Side-chain swaps in a nanobody against bacterial ribosomal protein bL21

A loop aspartate, met by arginines from the binder, is the most distinctive residue of this site on the bacterial large ribosomal subunit protein bL21. Nearby runs a strand whose backbone is open to pairing. All structures and effects on binding described here are computed, so they are plausible estimates rather than measurements.

Target sequence: MIFKGTIMLAVFENGSKQYKVSVGDLIKIDQIDSPEGSKISFDKILMAFDDKNTELNSTKLSKMKVTGTIKRHGKHKKISVIKFKRRKHYMRSHGHKQSFTEIKIESIK

Starting nanobody: QLQLVESGGGLVQAGGSMRLSCAASRNIADYSVGWHRQAPGKQRELVAKIEDGMYIWADSVKGRFTISRDNTKNTVYLQMNSLKVEDTAVYYCAARLGLYGRRYWGQGTQVTVSS

Predicted complex (target, then binder):
Amino acid sequence: MIFKGTIMLAVFENGSKQYKVSVGDLIKIDQIDSPEGSKISFDKILMAFDDKNTELNSTKLSKMKVTGTIKRHGKHKKISVIKFKRRKHYMRSHGHKQSFTEIKIESIK
Amino acid sequence: QLQLVESGGGLVQAGGSMRLSCAASRNIADYSVGWHRQAPGKQRELVAKIEDGMYIWADSVKGRFTISRDNTKNTVYLQMNSLKVEDTAVYYCAARLGLYGRRYWGQGTQVTVSS
């Protein structure tokens, strides 16, 4: 049996952010309201390359999906601006903890 | 303010198929939309939803259930194939605007899968 070309890399858009992924990657997206173990797919594919490093055209991109599994939800550590020695001069704003959802990329087809 | 009305439930044999519909009282194109279910004595659980271009589904319905929407009819669908007795539950349509918006629920439709 001859495989069709394998997609080695895709870039997808979600929540005004872009994610460069391959099968097996763990990525963090802005938190979503779905339980761990849920399956998820992304259909806004911006670019993709097959196993011959050939970029897929827009017609093929419109038919593609990146699929994964929600592994966990969490919060980022605070941004370390508060840890700087010069913190009394508050020249930059500090970030709050932001919630994320961690996803394992299972397929790009 | 937003009303959701489910239809299409009923009795079906295991292995069979059924399609649920959820009619919204207004345009819901910008809402996340989905289906939850609650079996007797169980907590309500997510079945499938569409959120901001993402399709999300419970592992227990993988490959068997498909959510879709028709924004021209303000309607959300759940196609259920290869039904199992454990799929027996009241199915609720849900819609929500954004992560922090109020979630609206329908009254539910009973799905009963007999062996």

Numbering runs sequentially along each chain and follows no antibody scheme. In the starting design, Tyr55 and Trp57 of CDR2 pair with the backbone of target Ser41 and Lys39, while Arg96 and Arg103 of CDR3 form salt bridges with the loop aspartate, Asp33. Each variant is made from, and compared with, the best design so far, called the baseline. All swaps are in the binder.

(1) D52Q replaces a CDR2 aspartate that only grazes target Asn14. The modelled interaction gets stronger, and this variant becomes the baseline. Gln52 brushes target Asn14, Gln31 and Ile32. Such faint contacts explain little, though removing a negative charge near an acidic part of the target may help.

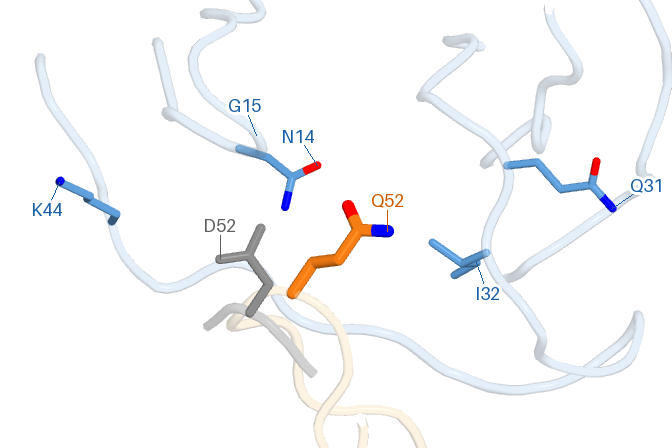
D52Q near target Asn14, Gln31 and Ile32, with the old side chain gray, the new one orange and target residues blue. The close-ups each come from a single predicted structure, whose polar contacts are dashed; only those that persist from model to model count as bonds in the text.

(2) Y55G/R103Y changes the CDR2 tyrosine paired with target Ser41 and a CDR3 arginine bridged to target Asp33. The variant ranks far lower and is dropped. No reliable binding arrangement emerges. Glycine may loosen the paired strand, and tyrosine cannot form a salt bridge, but the two effects cannot be separated.

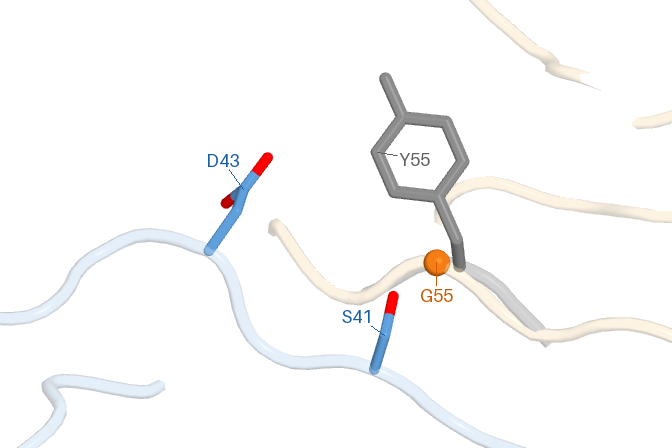
Y55G beside target Ser41 and Asp43.

(3) I56H puts histidine in place of the CDR2 isoleucine that rests against target Ser34 and Ile40. It comes out far behind in the prediction, so Ile56 stays. The nanobody can no longer be placed with confidence, perhaps because a broad, polar ring fits poorly where a compact hydrocarbon sat.

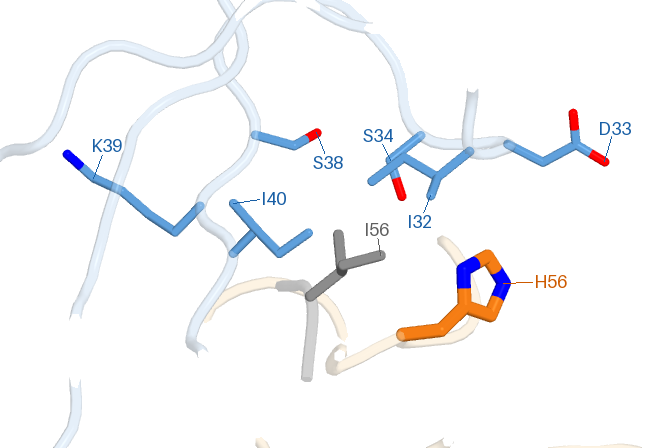
I56H with target Ile32, Ser34 and Ile40.

(4) E51N/I56L alters the same isoleucine along with Glu51 of CDR2, which lies against target Ile32 and Asp33 and hydrogen-bonds to Ser34 and the Asp33 backbone. The modelled interaction gets much weaker, and neither swap is kept. The position of the binder becomes uncertain. Asparagine may be too short to reach the loop, or leucine's different branching may spoil the fit.

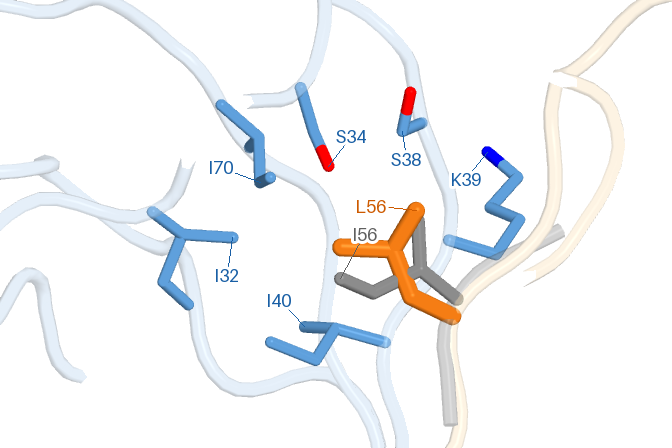
I56L among target Ile32, Ser34, Ile40 and Ile70.

(5) K49N/Q52S changes two CDR2 residues. In the baseline, Lys49 forms a salt bridge with target Asp33 and hydrogen-bonds to its backbone and to target Ser34, while Gln52 makes only glancing contacts. The variant ranks higher, and both swaps carry forward. Asn49 has no persistent contact, Ser52 hydrogen-bonds to target Lys44, and binder Met54 leaves target Asn14. The new bond may contribute, although neither swap is tested alone. The contacts of Lys49 appear dispensable here.

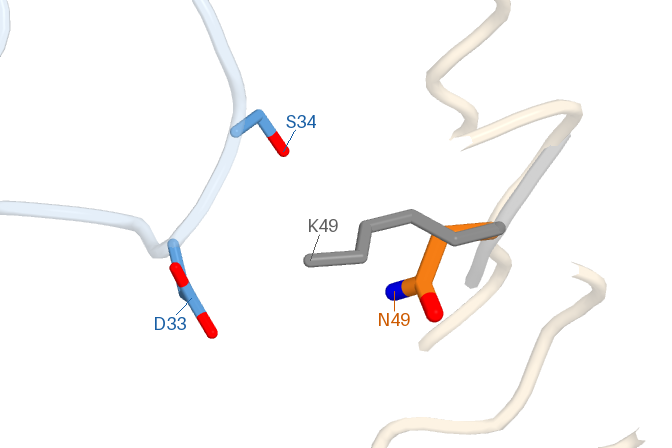
K49N beside target Asp33 and Ser34.

(6) S32D places an acid at a CDR1 position that has no lasting contact with the target. It comes out behind in the prediction and is set aside. Asp32 makes no steady contact either, but CDR2 contacts change. Binder Glu51 engages target Ile32 and Asp33, and Met54 returns to target Asn14, while Ser52 loses its bond to target Lys44 and Gly53 its backbone pairing with target Asp43. The cost therefore seems indirect.

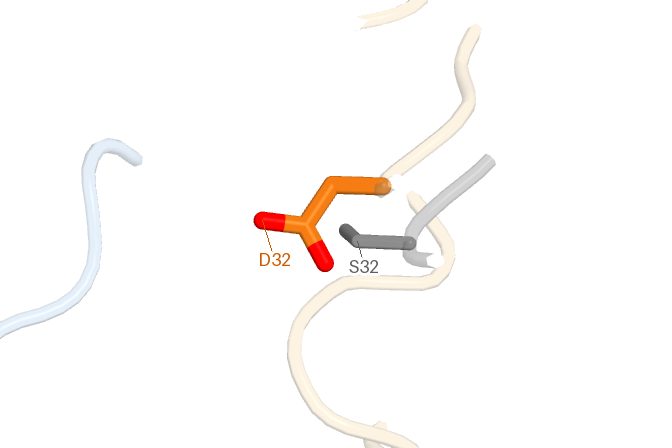
S32D, with no target residue near enough to be drawn.

(7) S52H exchanges the serine bonded to target Lys44 for histidine. The modelled interaction weakens, and Ser52 remains. His52 makes a hydrogen bond through the backbone to target Asn14 instead. A small hydroxyl directed at Lys44 probably suits this spot better than a ring does.

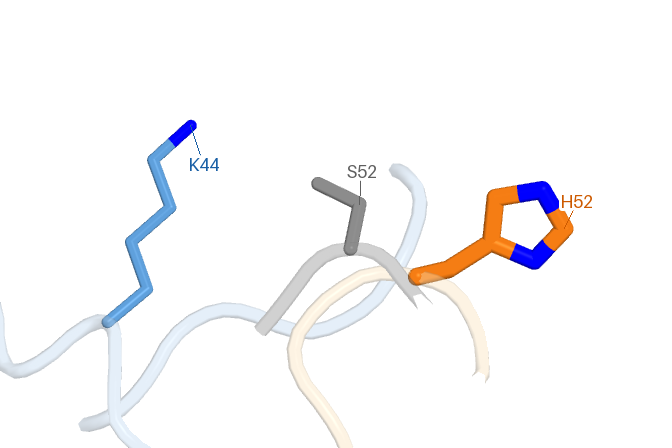
S52H next to target Lys44.

(8) I56R brings arginine to the position that contacts target Ser34 and Ile40. This variant ranks far lower and is not retained. As with histidine, no dependable complex is predicted. A long, charged chain is probably hard to accommodate in a close, partly nonpolar space.

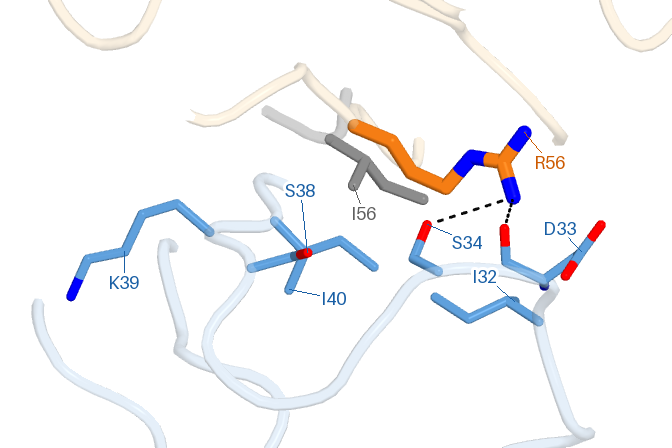
I56R with target Asp33, Ser34, Lys39 and Ile40.

(9) W57S substitutes serine for the CDR2 tryptophan, which pairs with the backbone of target Lys39 and spreads over Lys39, Ile40, Ser41 and Thr67. The prediction puts it behind the baseline, which stands. Ser57 keeps the backbone bond but none of the packing. New contacts from binder Tyr55 to target Ser41 and from framework Asp59 to target Gly37 apparently do not make up for the missing ring.

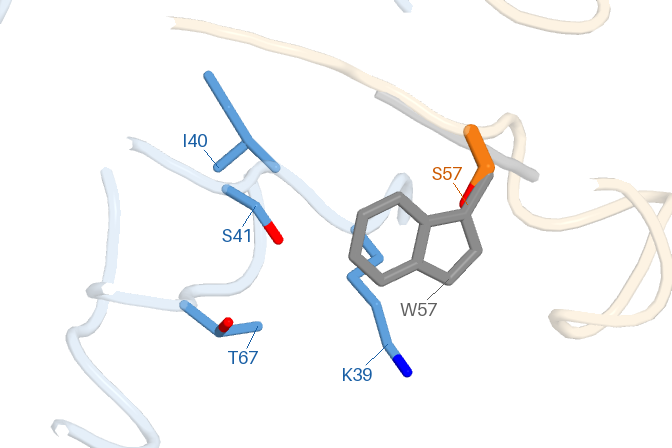
W57S over target Lys39, Ile40, Ser41 and Thr67.

(10) G53H adds a side chain to the CDR2 glycine whose backbone pairs with target Asp43. The variant comes out ahead in the prediction and becomes the baseline. His53 keeps that pairing, adds a hydrogen bond to Asp43, and lies against target Asp43 and Lys44. A ring that can both cover surface and donate a bond to a carboxylate plausibly outweighs the accompanying loss of binder Ser52's bond to Lys44.

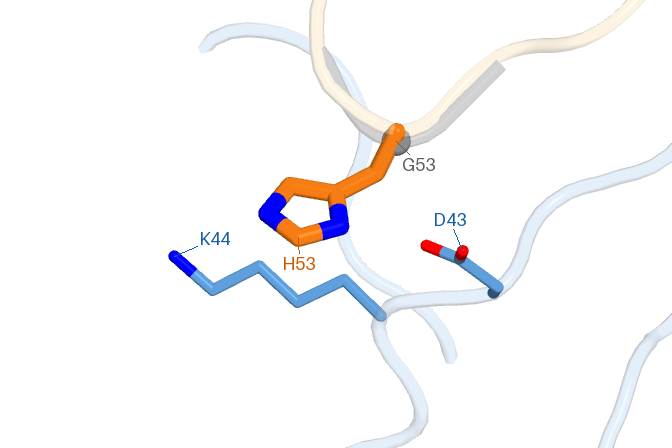
G53H beside target Asp43 and Lys44.

(11) H53L/Y55N replaces two rings that each hydrogen-bond to target Asp43 and rest against it in the baseline. The modelled interaction becomes far weaker, and both swaps are discarded. Leu53 touches only target Lys44. Asn55 retains the bonds to target Ser41 and Asp43 but not the packing. Binder Glu51 and Met54 gain contacts with target Ile32 and Asn14, while Asp59 loses its salt bridge to target Lys39. A looser hold on Asp43 is a likely cause, with each swap's share unknown.

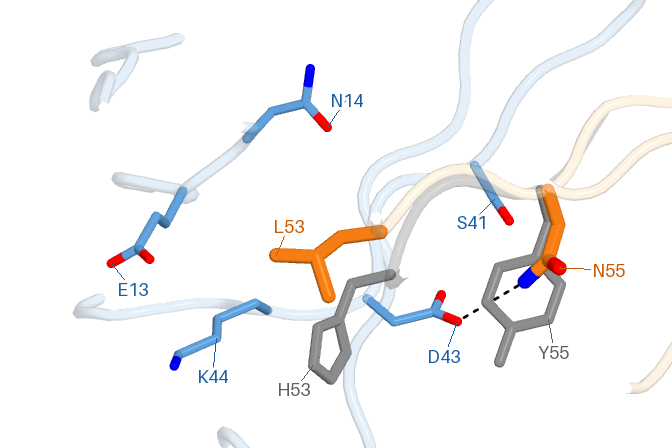
H53L/Y55N near target Ser41, Asp43 and Lys44.

(12) H53G/W57Y returns the histidine at target Asp43 and Lys44 to glycine and puts tyrosine in place of the tryptophan covering the target strand. It ranks far lower, leaving the baseline unchanged. The binder has no well-defined placement. Since earlier baselines dock with Gly53, the loss probably reflects giving up the tryptophan without the histidine to compensate.

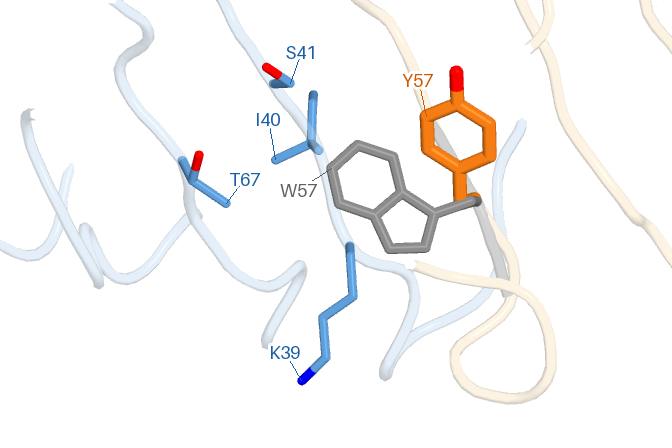
The W57Y swap of H53G/W57Y, with target Lys39, Ile40, Ser41 and Thr67.

(13) M54T shortens the CDR2 methionine that nestles against target Ile32, Ile40 and Phe42. The variant falls behind in the prediction, and Met54 is kept. Thr54 still meets Ile40 and Phe42 and hydrogen-bonds to target Asn14, but it no longer reaches Ile32. Covering this hydrophobic patch seems to be worth more than the added polar bond.

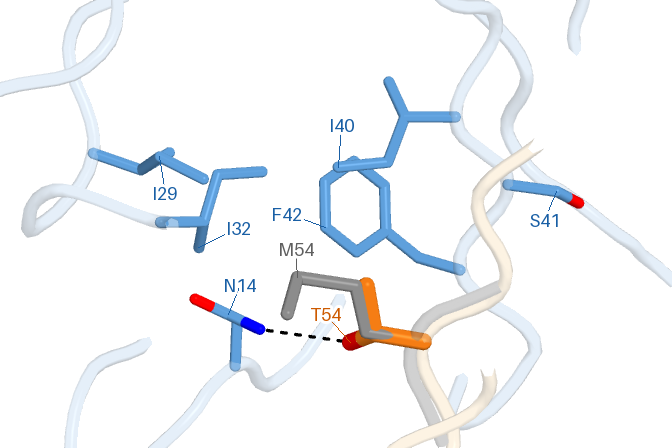
M54T among target Asn14, Ile32, Ile40 and Phe42.

(14) W57Y, now alone, changes the tryptophan lying across target Lys39, Ile40, Ser41 and Thr67. The modelled interaction gets weaker, so Trp57 stays. Like serine, tyrosine preserves only the backbone bond to Lys39, and binder Leu99 also loses touch with target Gln31. An aromatic ring is apparently not enough without the breadth of the indole. The penalty is milder than in variant 12, consistent with support from His53.

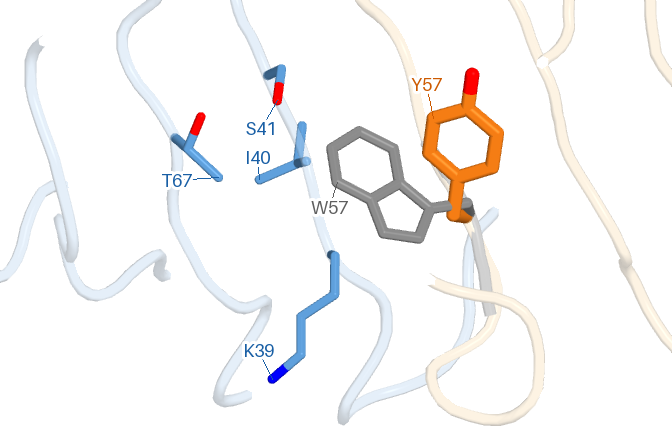
W57Y over target Lys39, Ile40, Ser41 and Thr67.

(15) L99R puts arginine at the CDR3 leucine that leans on target Gln31 and Asp33. The variant ranks about level with the baseline and is not adopted. Arg99 only skims the target's Gln31 and Ser99 and forms no salt bridge with Asp33. The leucine's packing probably contributes little.

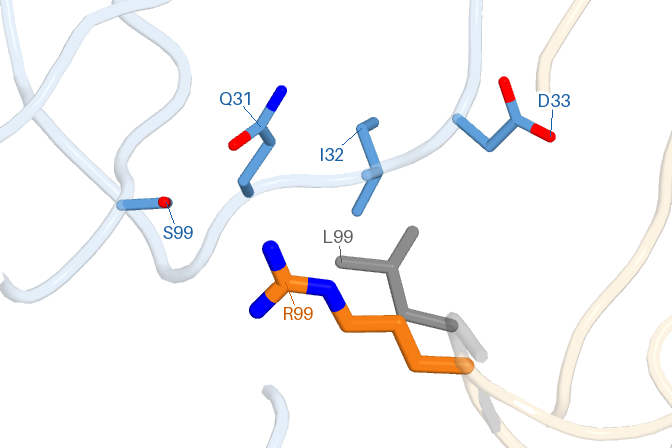
L99R near target Gln31, Asp33 and Ser99.

(16) I56S sets a small polar residue where isoleucine meets target Ser34 and Ile40. It ranks lower and is not carried forward. Ser56 hydrogen-bonds to Ser34 and still touches Ile40, and framework Leu46 gains contact with Ser34. The complex holds together, unlike those with histidine or arginine, suggesting that this space tolerates a smaller residue better than a bulkier one while still preferring isoleucine's nonpolar surface.

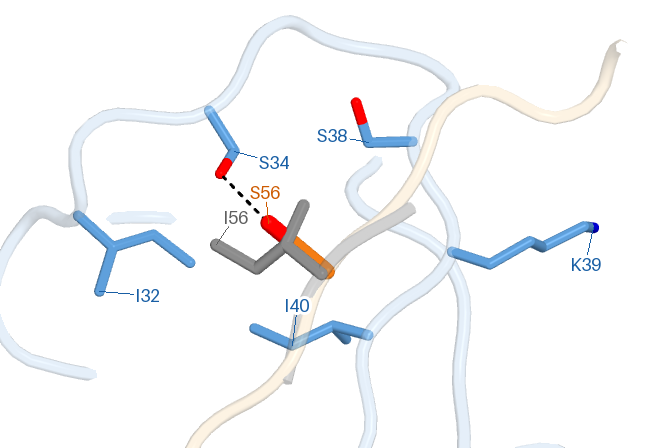
I56S with target Ile32, Ser34 and Ile40.

(17) H53E/W57E introduces glutamates for the histidine at target Asp43 and Lys44 and the tryptophan paired with target Lys39. The prediction places it far behind, and the baseline holds. Glu53 leaves Asp43, contacts target Asn14, Gly15 and Lys44, and sits near the like charge of target Glu13. Glu57 has no stable contact. Binder Ser52 and Met54 form bonds to target Gly15 and Asn14, while framework Leu46 and Asp59 lose their packing against target Pro35 and Lys39. Charge repulsion and loss of the indole may together shift CDR2 along the site.

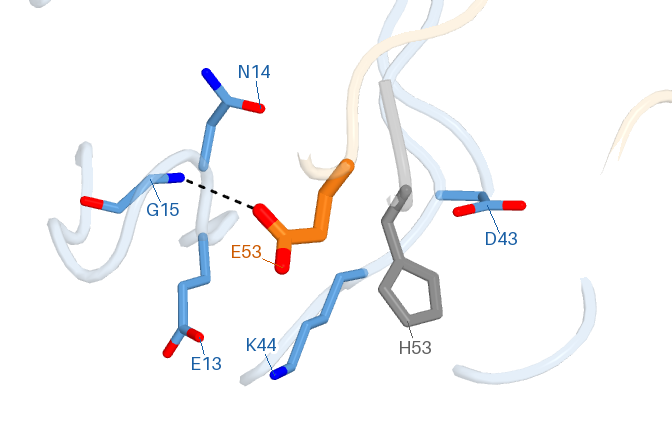
H53E near target Glu13, Asn14, Gly15, Asp43 and Lys44.

(18) M54Y installs an aromatic ring where methionine meets target Ile32, Ile40 and Phe42. The modelled interaction gets much weaker, and the swap is rejected. Tyr54 touches the same patch plus target Asn14, and binder Tyr55 gains contact with target Ser41 and Lys65. However, binder His53 loses its side-chain bond and packing with target Asp43. The rigid ring probably displaces its neighbours, so added contact need not mean a better fit.

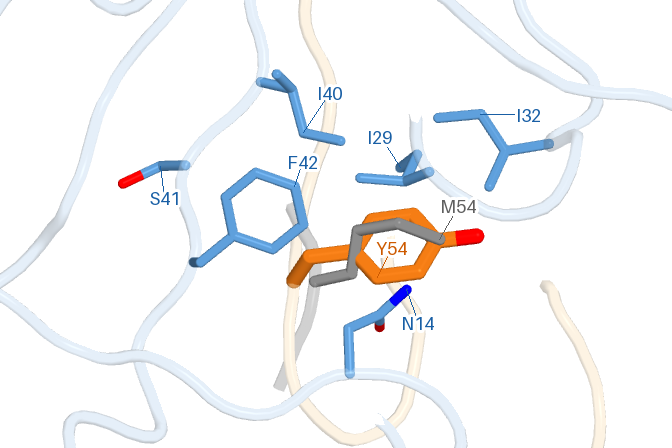
M54Y among target Asn14, Ile32, Ile40 and Phe42.

The best design overall is variant 10, which differs from the start by K49N/D52S/G53H. It ranks far higher than the starting nanobody, and its interface is predicted with confidence.

Final sequence: QLQLVESGGGLVQAGGSMRLSCAASRNIADYSVGWHRQAPGKQRELVANIESHMYIWADSVKGRFTISRDNTKNTVYLQMNSLKVEDTAVYYCAARLGLYGRRYWGQGTQVTVSS

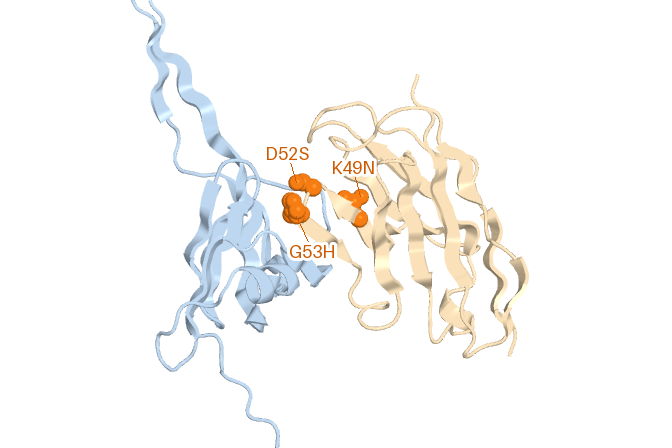
The whole final complex, with the target pale blue, the binder pale orange and the side chains that differ from the start as orange spheres.

The predictions favor a binder whose CDR2 residues 53 to 57 pair with the target backbone at Asp43, Ser41 and Lys39 and carry closely fitted side chains. Among the residues tried, histidine suits position 53, where it bonds to and covers target Asp43. Flexible, nonpolar methionine suits position 54, against target Ile32, Ile40 and Phe42. Compact isoleucine is preferred at 56, and the broad ring of tryptophan at 57. Tyr55 also engages target Asp43, although it is never swapped alone.

Around this core, the favored design has neutral polar residues at 49 and 52. It keeps salt bridges from Arg96 and Arg103 to target Asp33 and from Asp59 to target Lys39, whose individual worth is untested, while position 99 accepts leucine or arginine. The predictions disfavor bulky polar residues at 56, a short polar side chain or a rigid ring at 54, smaller residues at 57, histidine at 52, aspartate at binder position 32, and glutamates placed together at 53 and 57.